Biochemist: Which surface does this antibody Fv cover? Its target is an Lrp/AsnC ligand binding domain-containing protein from a DPANN group archaeon.

Target: MALKAMIIAYVLIIAKSGTEKSVVSELKHYKEIVDAEILYGEYDILAKIKVKEIADLNEFLLSKVRRVDGVEKTSTLISAA

Starting design: VH: EVKLHQSGAELVNPGASVKISCKAPGYPFIGHRTEWVKQRPGHGLEWIGEIAPQLREANYNEKFKDKATFTADTSSNTAYMQLSSLTSDDSAVYYCAKSLLLYWGQGTTVTVSS VL: DIELTQSPSSMYASLGERVTITCKASQDISEYLNWFQQKPGKSPKTLIYHSDSLNDGVPSRFSGSGSGQDYSLIISSLEFEDMGIYYCLQLKSLPYTFGGGTKLELK

The predicted pose of the binder on its target:
Amino acid sequence: MALKAMIIAYVLIIAKSGTEKSVVSELKHYKEIVDAEILYGEYDILAKIKVKEIADLNEFLLSKVRRVDGVEKTSTLISAA
Amino acid sequence: EVKLHQSGAELVNPGASVKISCKAPGYPFIGHRTEWVKQRPGHGLEWIGEIAPQLREANYNEKFKDKATFTADTSSNTAYMQLSSLTSDDSAVYYCAKSLLLYWGQGTTVTVSS
Amino acid sequence: DIELTQSPSSMYASLGERVTITCKASQDISEYLNWFQQKPGKSPKTLIYHSDSLNDGVPSRFSGSGSGQDYSLIISSLEFEDMGIYYCLQLKSLPYTFGGGTKLELK
């Protein structure tokens, strides 16, 4: 069915120094988070997100991801393939 | 398995204030939001609000906006809730919780003398 | 505010029985629902989060299901230690709200 098609997105996160592991720990409690890992470099965390529709992605980012304590900035990449 | 430690029971006079502490263990729970919940017999459970110290954000249930004030000390991984202008309706068990209410404190009983 | 209605409000069940407790939300809560247990004089213990995810250290006889507005907690084979009060909690939107509870007693 067409409703089975999912949106895949990757979110790069800048987290307040010292909160990286706690941010990943909290993110992993959401089913929308397929995986989350700490990075070395300009961004601190990469999260893979799976949702049904683009509107769900925006809602999840604003109402859940950006509310995680320590998340300072997010940059979203939506999978083209 | 994770236990949050709350300060002990309080017996207080009407009109006074009380400050309840909630200390979380270290990593990874330092950055998680702290939620506060009130429980009274016959009134069920009520979400009072939450604090996210790293975001410098607190959200209050409108019912408790003039009753509760949240603060936190990130260096000691401790959150605080102050309840002001206490009345008998404030007599309850108060819980803290973290990580989307996955982990709970043992509760703090507040008794406001009549 | 999102209202959660639990059913039944209380029940008796026998050891080994399959127990089902339901929680109905006044609007879609997108599986942002937890189940927790509370025994008399004790703090809450979260059993299930995000509708059907088993919390660490919780026995596998507990499971959750549901989507949209309708959610269930299932105990596949009741044990004596499962007596207590069970609550649902929605974390879709603020203010977070709780169901009225289901008291589970041994028959």
């Amino acid at each position: 069915m067409a409703l089975k098609a999912m949106i895949i997105a990757y979110v790069l996160i800048i987290a307040k120094s010292g909160t990286e592991k706690s941010v990943v720990s909290e993110l992993k409690h959401y089913k929308e988070i397929v995986d989350a890992e700490i990075l070395y470099g300009e961004y601190d965390i990469l999260a893979k997100i799976k949702v049904k529709e683009i509107a769900d992605l925006n809602e999840f980012l604003l109402s859940k991801v950006r509310r995680v304590d320590g998340v300072e900035k997010t940059s979203t990449l939506i999978s083209a393939a | 398995e994770v236990k949050l430690h709350q300060s002990g029971a309080e017996l207080v006079n009407p009109g006074a204030s009380v400050k309840i502490s909630c200390k979380a263990p270290g990593y990874p729970f330092i950055g998680h939001r702290t939620e506060w919940v009130k429980q009274r017999p016959g009134h069920g459970l009520e979400w009072i609000g939450e604090i996210a110290p790293q975001l410098r954000e607190a959200n209050y249930n409108e019912k408790f906006k003039d009753k509760a004030t949240f603060t936190a000390d990130t260096s000691s991984n401790t959150a605080y809730m102050q309840l002001s202008s206490l009345t008998s309706d404030d007599s309850a068990v108060y819980y803290c919780a973290k990580s989307l209410l996955l982990y709970w404190g043992q509760g703090t009983t507040v008794t406001v003398s009549s | 505010d999102i209202e959660l209605t639990q059913s039944p409000s209380s029940m008796y069940a026998s050891l080994g029985e399959r127990v089902t407790i339901t929680c109905k939300a006044s609007q879609d809560i997108s599986e942002y629902l937890n189940w927790f247990q509370q025994k008399p004089g004790k703090s809450p213990k979260t059993l299930i989060y995000h509708s059907d995810s088993l919390n660490d250290g919780v026995p596998s006889r507990f499971s959750g299901s549901g989507s949209g507005q309708d959610y269930s907690l299932i105990i596949s084979s009741l044990e004596f230690e499962d007596m207590g009060i069970y609550y649902c909690l929605q974390l879709k939107s603020l203010p977070y709200t709780f169901g009225g509870g289901t008291k589970l007693e041994l028959k």

Structural biologist: It covers a largely helical face and the adjoining loops, with acidic and basic side chains close together. All structures and binding outcomes here come from computation rather than measurement. Numbering is sequential along each chain. Binder residues carry VH or VL, and the rest belong to the target.

Biochemist: The first trial combines VH P53->Y, VH N59->E and VL Y96->D. The proline grazes D69, the asparagine grazes R67, and the tyrosine hydrogen-bonds to R67. What happens?

Structural biologist: Computed binding goes down sharply. No reliable pose emerges, so contacts cannot tell us which swap is responsible. The starting design remains the current lead.

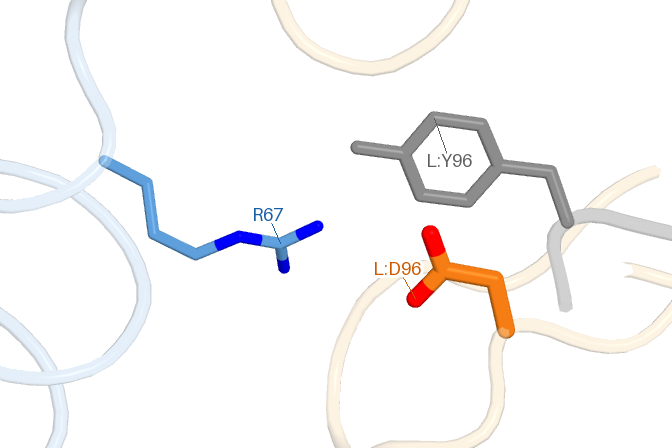
VL Y96->D beside target R67, with the old side chain gray, the new one orange and the target blue. Only one of the repeated predictions is pictured each time, with dashes for its possible hydrogen bonds; the text counts only contacts that most of the models share.

Biochemist: What about VH A52->F? The alanine rests against D69.

Structural biologist: Predicted affinity is about the same. The ring reaches both R67 and D69, but contacts elsewhere come and go, perhaps cancelling out. The swap is not kept.

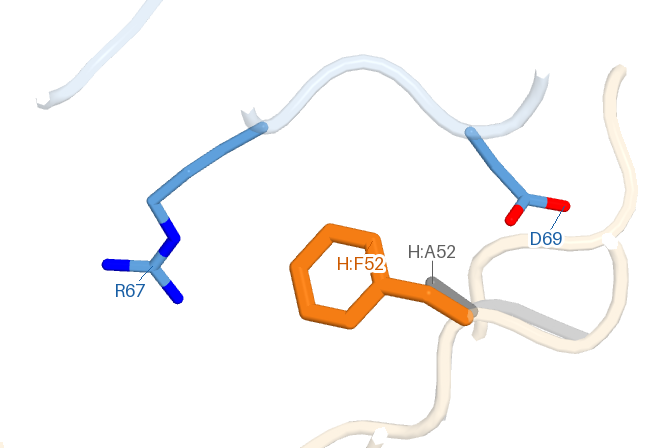
VH A52->F with target R67 and D69.

Biochemist: And VH Y27->K, where the tyrosine lies against K21?

Structural biologist: Computed binding hardly moves. The lysine finds no lasting partner, which suggests that the K21 contact contributes little. The tyrosine stays.

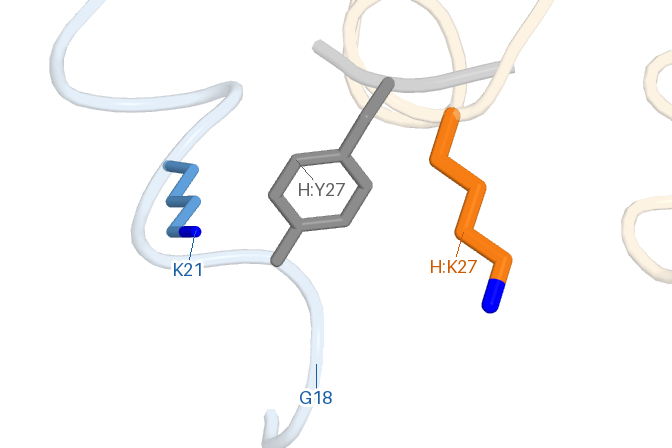
VH Y27->K with target G18 and K21.

Biochemist: VL D52 forms a salt bridge with K31. How does VL D52->F fare?

Structural biologist: It is disfavored by the calculation. Phenylalanine makes no stable contact, and the backbone of VL H50 loses its hydrogen bond to K31. The aspartate probably helps hold this loop against the lysine.

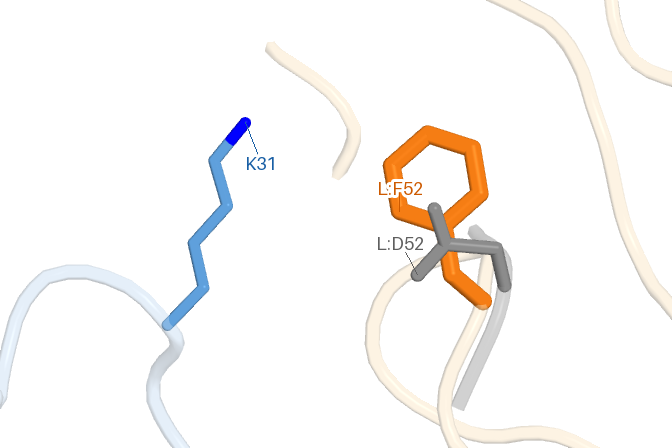
VL D52->F with target K31.

Biochemist: Next is VH R33->E. The arginine lies against R67 and hydrogen-bonds to its backbone, bringing two positive charges together.

Structural biologist: That gives a large predicted loss, with no dependable pose. Glutamate looks complementary to R67, but it is shorter and cannot donate that hydrogen bond. Arginine's bonding and packing may outweigh the repulsion.

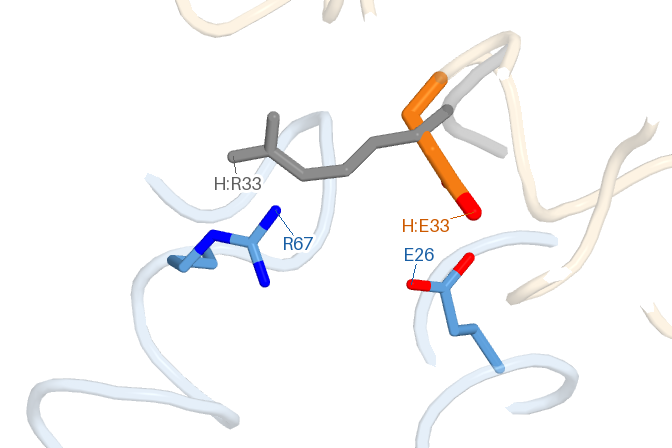
VH R33->E laid onto the earlier design's pose, with target E26 and R67.

Biochemist: Suppose VH R33->D comes with VL Y49->G and VL H50->D. Besides the arginine's R67 contacts, the tyrosine touches H29, while the histidine meets Y30 and hydrogen-bonds to K31 and E32.

Structural biologist: Predicted affinity decreases steeply, and the binder cannot be placed with confidence. Shortening three contacting side chains likely removes too much support, though their shares cannot be separated.

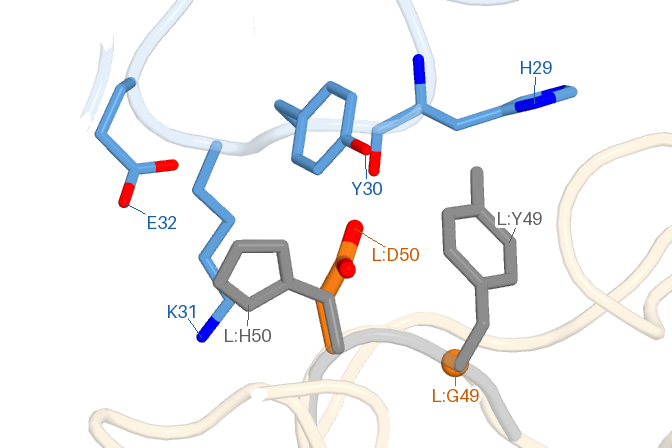
VL H50->D and VL Y49->G laid onto the earlier design's pose, with target H29, Y30, K31 and E32.

Biochemist: Then come VH L55->K, VL H50->M and VL K92->Y. The leucine touches R67 and D69, and the histidine contacts Y30, K31 and E32. The lysine pairs with E59 while its backbone bonds to K64.

Structural biologist: Computed binding goes up, making this the current lead. VH K55 hydrogen-bonds to the backbones of R66 and V71, whose carbonyls suit its amine. VL M50 still covers Y30 and K31 without histidine's side-chain bonds, and VL Y92 keeps the K64 bond but gives up the salt bridge. VH S99 and VH L100 also pick up H29. The new backbone bonds may help, but no swap is tested alone.

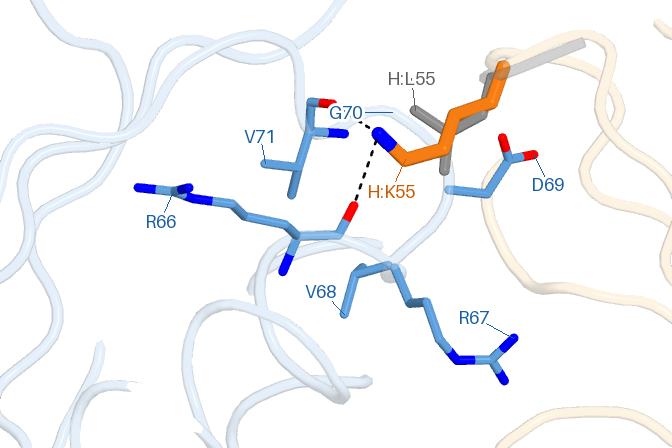
VH L55->K with target residues R66 through V71.

Biochemist: So VH S99 now hydrogen-bonds to H29. What does VH S99->L do?

Structural biologist: It brings a predicted gain and joins the current lead. Leucine settles against E26 and H29, and VH R33 forms a salt bridge with E26, though VH L100 leaves H29. A larger side chain probably covers this helix better than serine does.

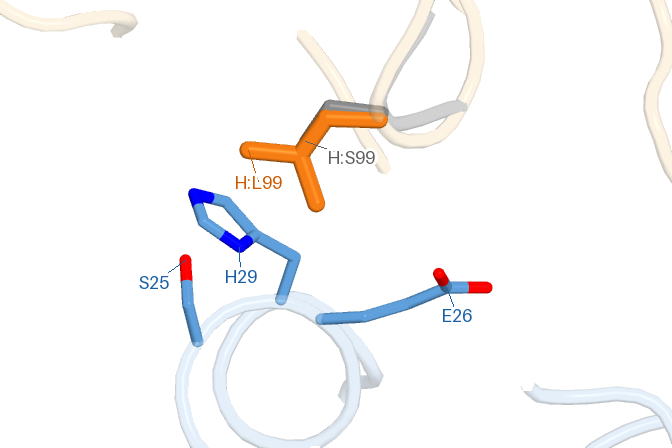
VH S99->L with target S25, E26 and H29.

Biochemist: How about VL L94->R, where the leucine only brushes R67?

Structural biologist: The calculation strongly disfavors it. The new positive charge sits near R67, which loses its salt bridge with VH E50 and its hydrogen bond with VL Y96. Repulsion and crowding are plausible causes.

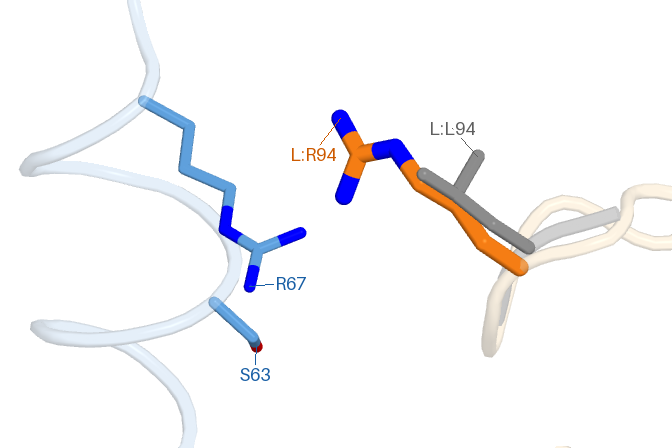
VL L94->R with target S63 and R67.

Biochemist: And VH L99->K, replacing the leucine against E26 and H29?

Structural biologist: Predicted affinity holds roughly level, so leucine stays. Lysine touches and hydrogen-bonds to S25 instead. This position seems to accept different ways of reaching the helix.

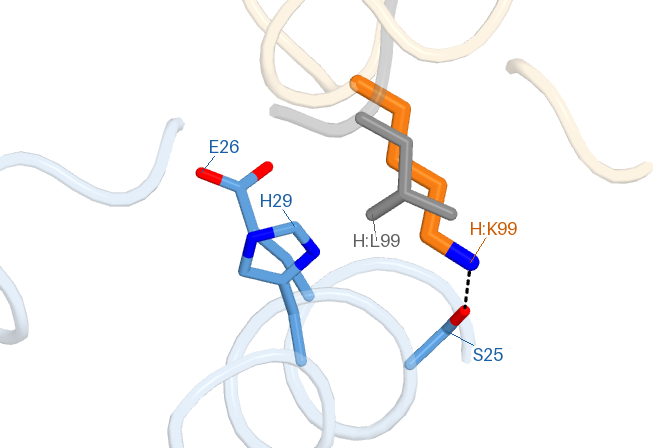
VH L99->K with target S25, E26 and H29.

Biochemist: VL S30 has no persistent target contact. What follows from VL S30->K?

Structural biologist: Predicted affinity increases, and the swap enters the current lead. Lysine forms salt bridges with D56 and E59, and VL Y92 now touches and hydrogen-bonds to E59, although VH R33 loses its E26 bridge. The long, positive side chain apparently recruits an acidic patch beyond serine's reach.

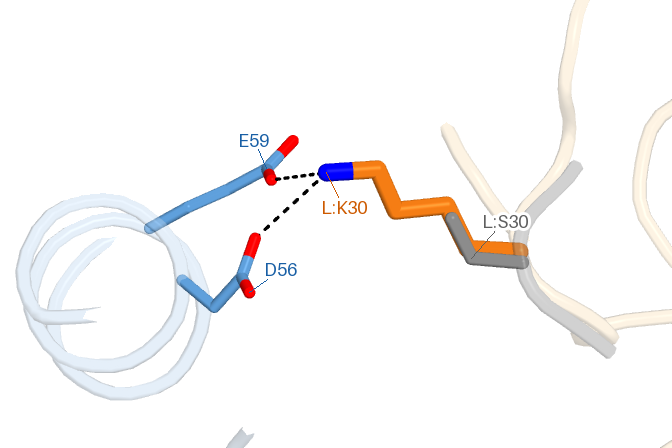
VL S30->K with target D56 and E59.

Biochemist: Now take VH R33->G, VL D52->L and VL Y92->K. The arginine holds the R67 backbone, the aspartate pairs with K31, and the tyrosine contacts E59 and K64.

Structural biologist: Computed binding goes far down, and the pose shifts. Glycine merely grazes D69 and leucine has no regular partner, while lysine bridges to E59 and keeps the backbone bond to K64. The result fits the earlier single swaps at VH R33 and VL D52, without singling out either.

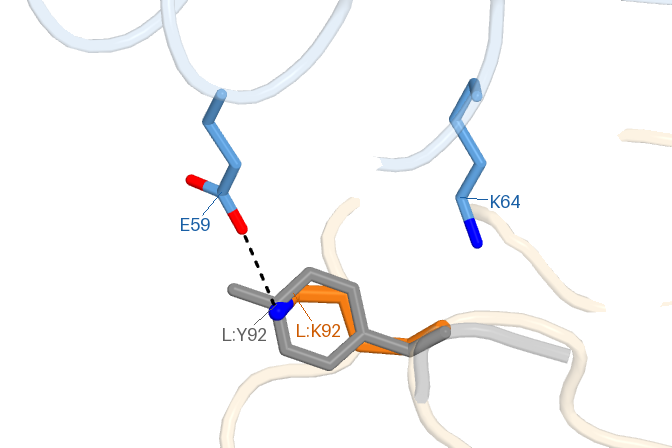
VL Y92->K with target E59 and K64.

Biochemist: What of VH N59->M, VH L99->H and VH L100->N? The asparagine skims R67, the first leucine meets E26 and H29, and the second meets Y30.

Structural biologist: There is no clear predicted change, and the current lead stands. Methionine makes no sustained contact, histidine lies against S25 and E26, and the new asparagine touches H29 and hydrogen-bonds to Y30. Polar contacts may be standing in for nonpolar ones.

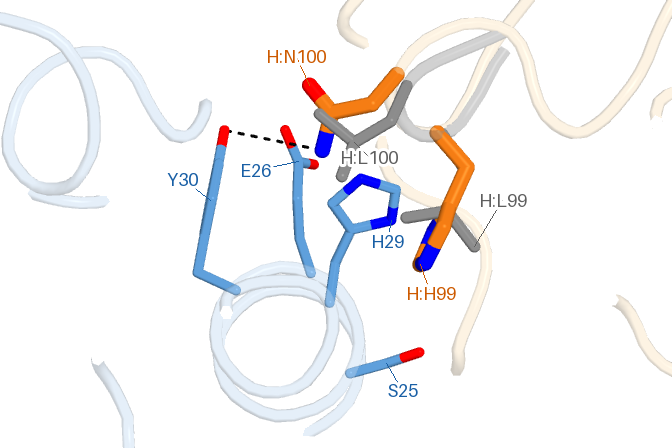
VH L99->H and VH L100->N with target S25, E26, H29 and Y30.

Biochemist: Consider VH G31->T, VL Y49->L and VL Y96->R. The glycine just reaches S22, VL Y49 rests on H29, and VL Y96 hydrogen-bonds to R67.

Structural biologist: The predicted loss is large. Threonine gains a hydrogen bond to S22, but leucine scarcely reaches H29, and arginine puts positive charge beside R67. That echoes VL L94->R, so repulsion is a reasonable suspect, though this trial does not isolate it.

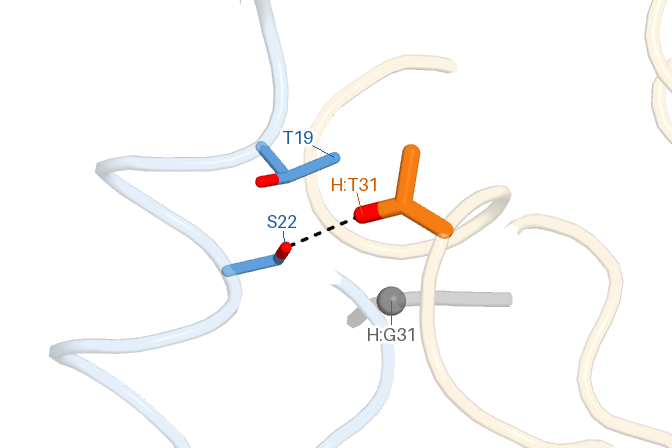
VH G31->T with target T19 and S22.

Biochemist: VH E50 makes a salt bridge with R67. What happens with VH E50->Q?

Structural biologist: Computed binding is essentially unchanged, and the swap is not carried forward. Glutamine has only a glancing contact with R67, which also loses its VL Y96 hydrogen bond and its packing against VH R33. Those contacts seem dispensable, pointing toward the added arginine itself as the trouble in VL L94->R.

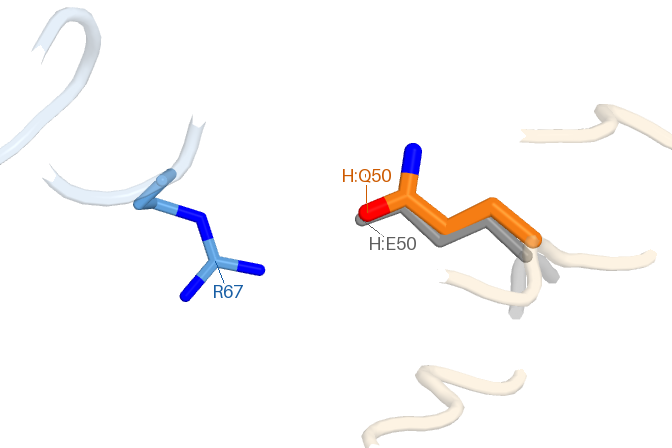
VH E50->Q with target R67.

Biochemist: Which design comes out best overall?

Structural biologist: The one carrying VH L55->K, VH S99->L, VL S30->K, VL H50->M and VL K92->Y. Its predicted binding is far stronger than the starting design's, and its interface is modelled with confidence.

Final design: VH: EVKLHQSGAELVNPGASVKISCKAPGYPFIGHRTEWVKQRPGHGLEWIGEIAPQKREANYNEKFKDKATFTADTSSNTAYMQLSSLTSDDSAVYYCAKLLLLYWGQGTTVTVSS VL: DIELTQSPSSMYASLGERVTITCKASQDIKEYLNWFQQKPGKSPKTLIYMSDSLNDGVPSRFSGSGSGQDYSLIISSLEFEDMGIYYCLQLYSLPYTFGGGTKLELK

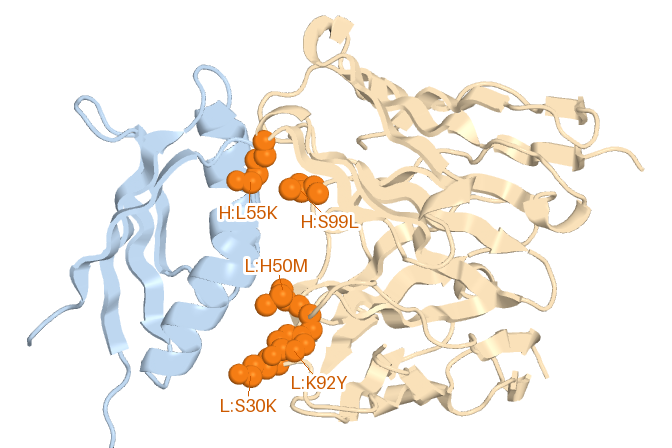
The whole final complex, with the target pale blue, the binder pale orange and side chains that differ from the start as orange spheres.

Biochemist: So what does this target want from a binder?

Structural biologist: The predictions favor arginine at VH 33 against the R67 backbone, aspartate at VL 52 facing K31, and lysine at VL 30 reaching D56 and E59. At VH 99 they favor something larger than serine, with leucine and lysine about equal. VH K55 bonding to the target backbone, VL M50 covering Y30 and K31, and VL Y92 beside E59 are supported as a group.

They argue against shortening or reversing the charge of VH R33, making VL 52 hydrophobic, or adding arginine near R67 from VL 94 and possibly VL 96. VH 27, 50 and 52 tolerate the swaps tried, so a visible contact, even a salt bridge, need not add much to computed binding.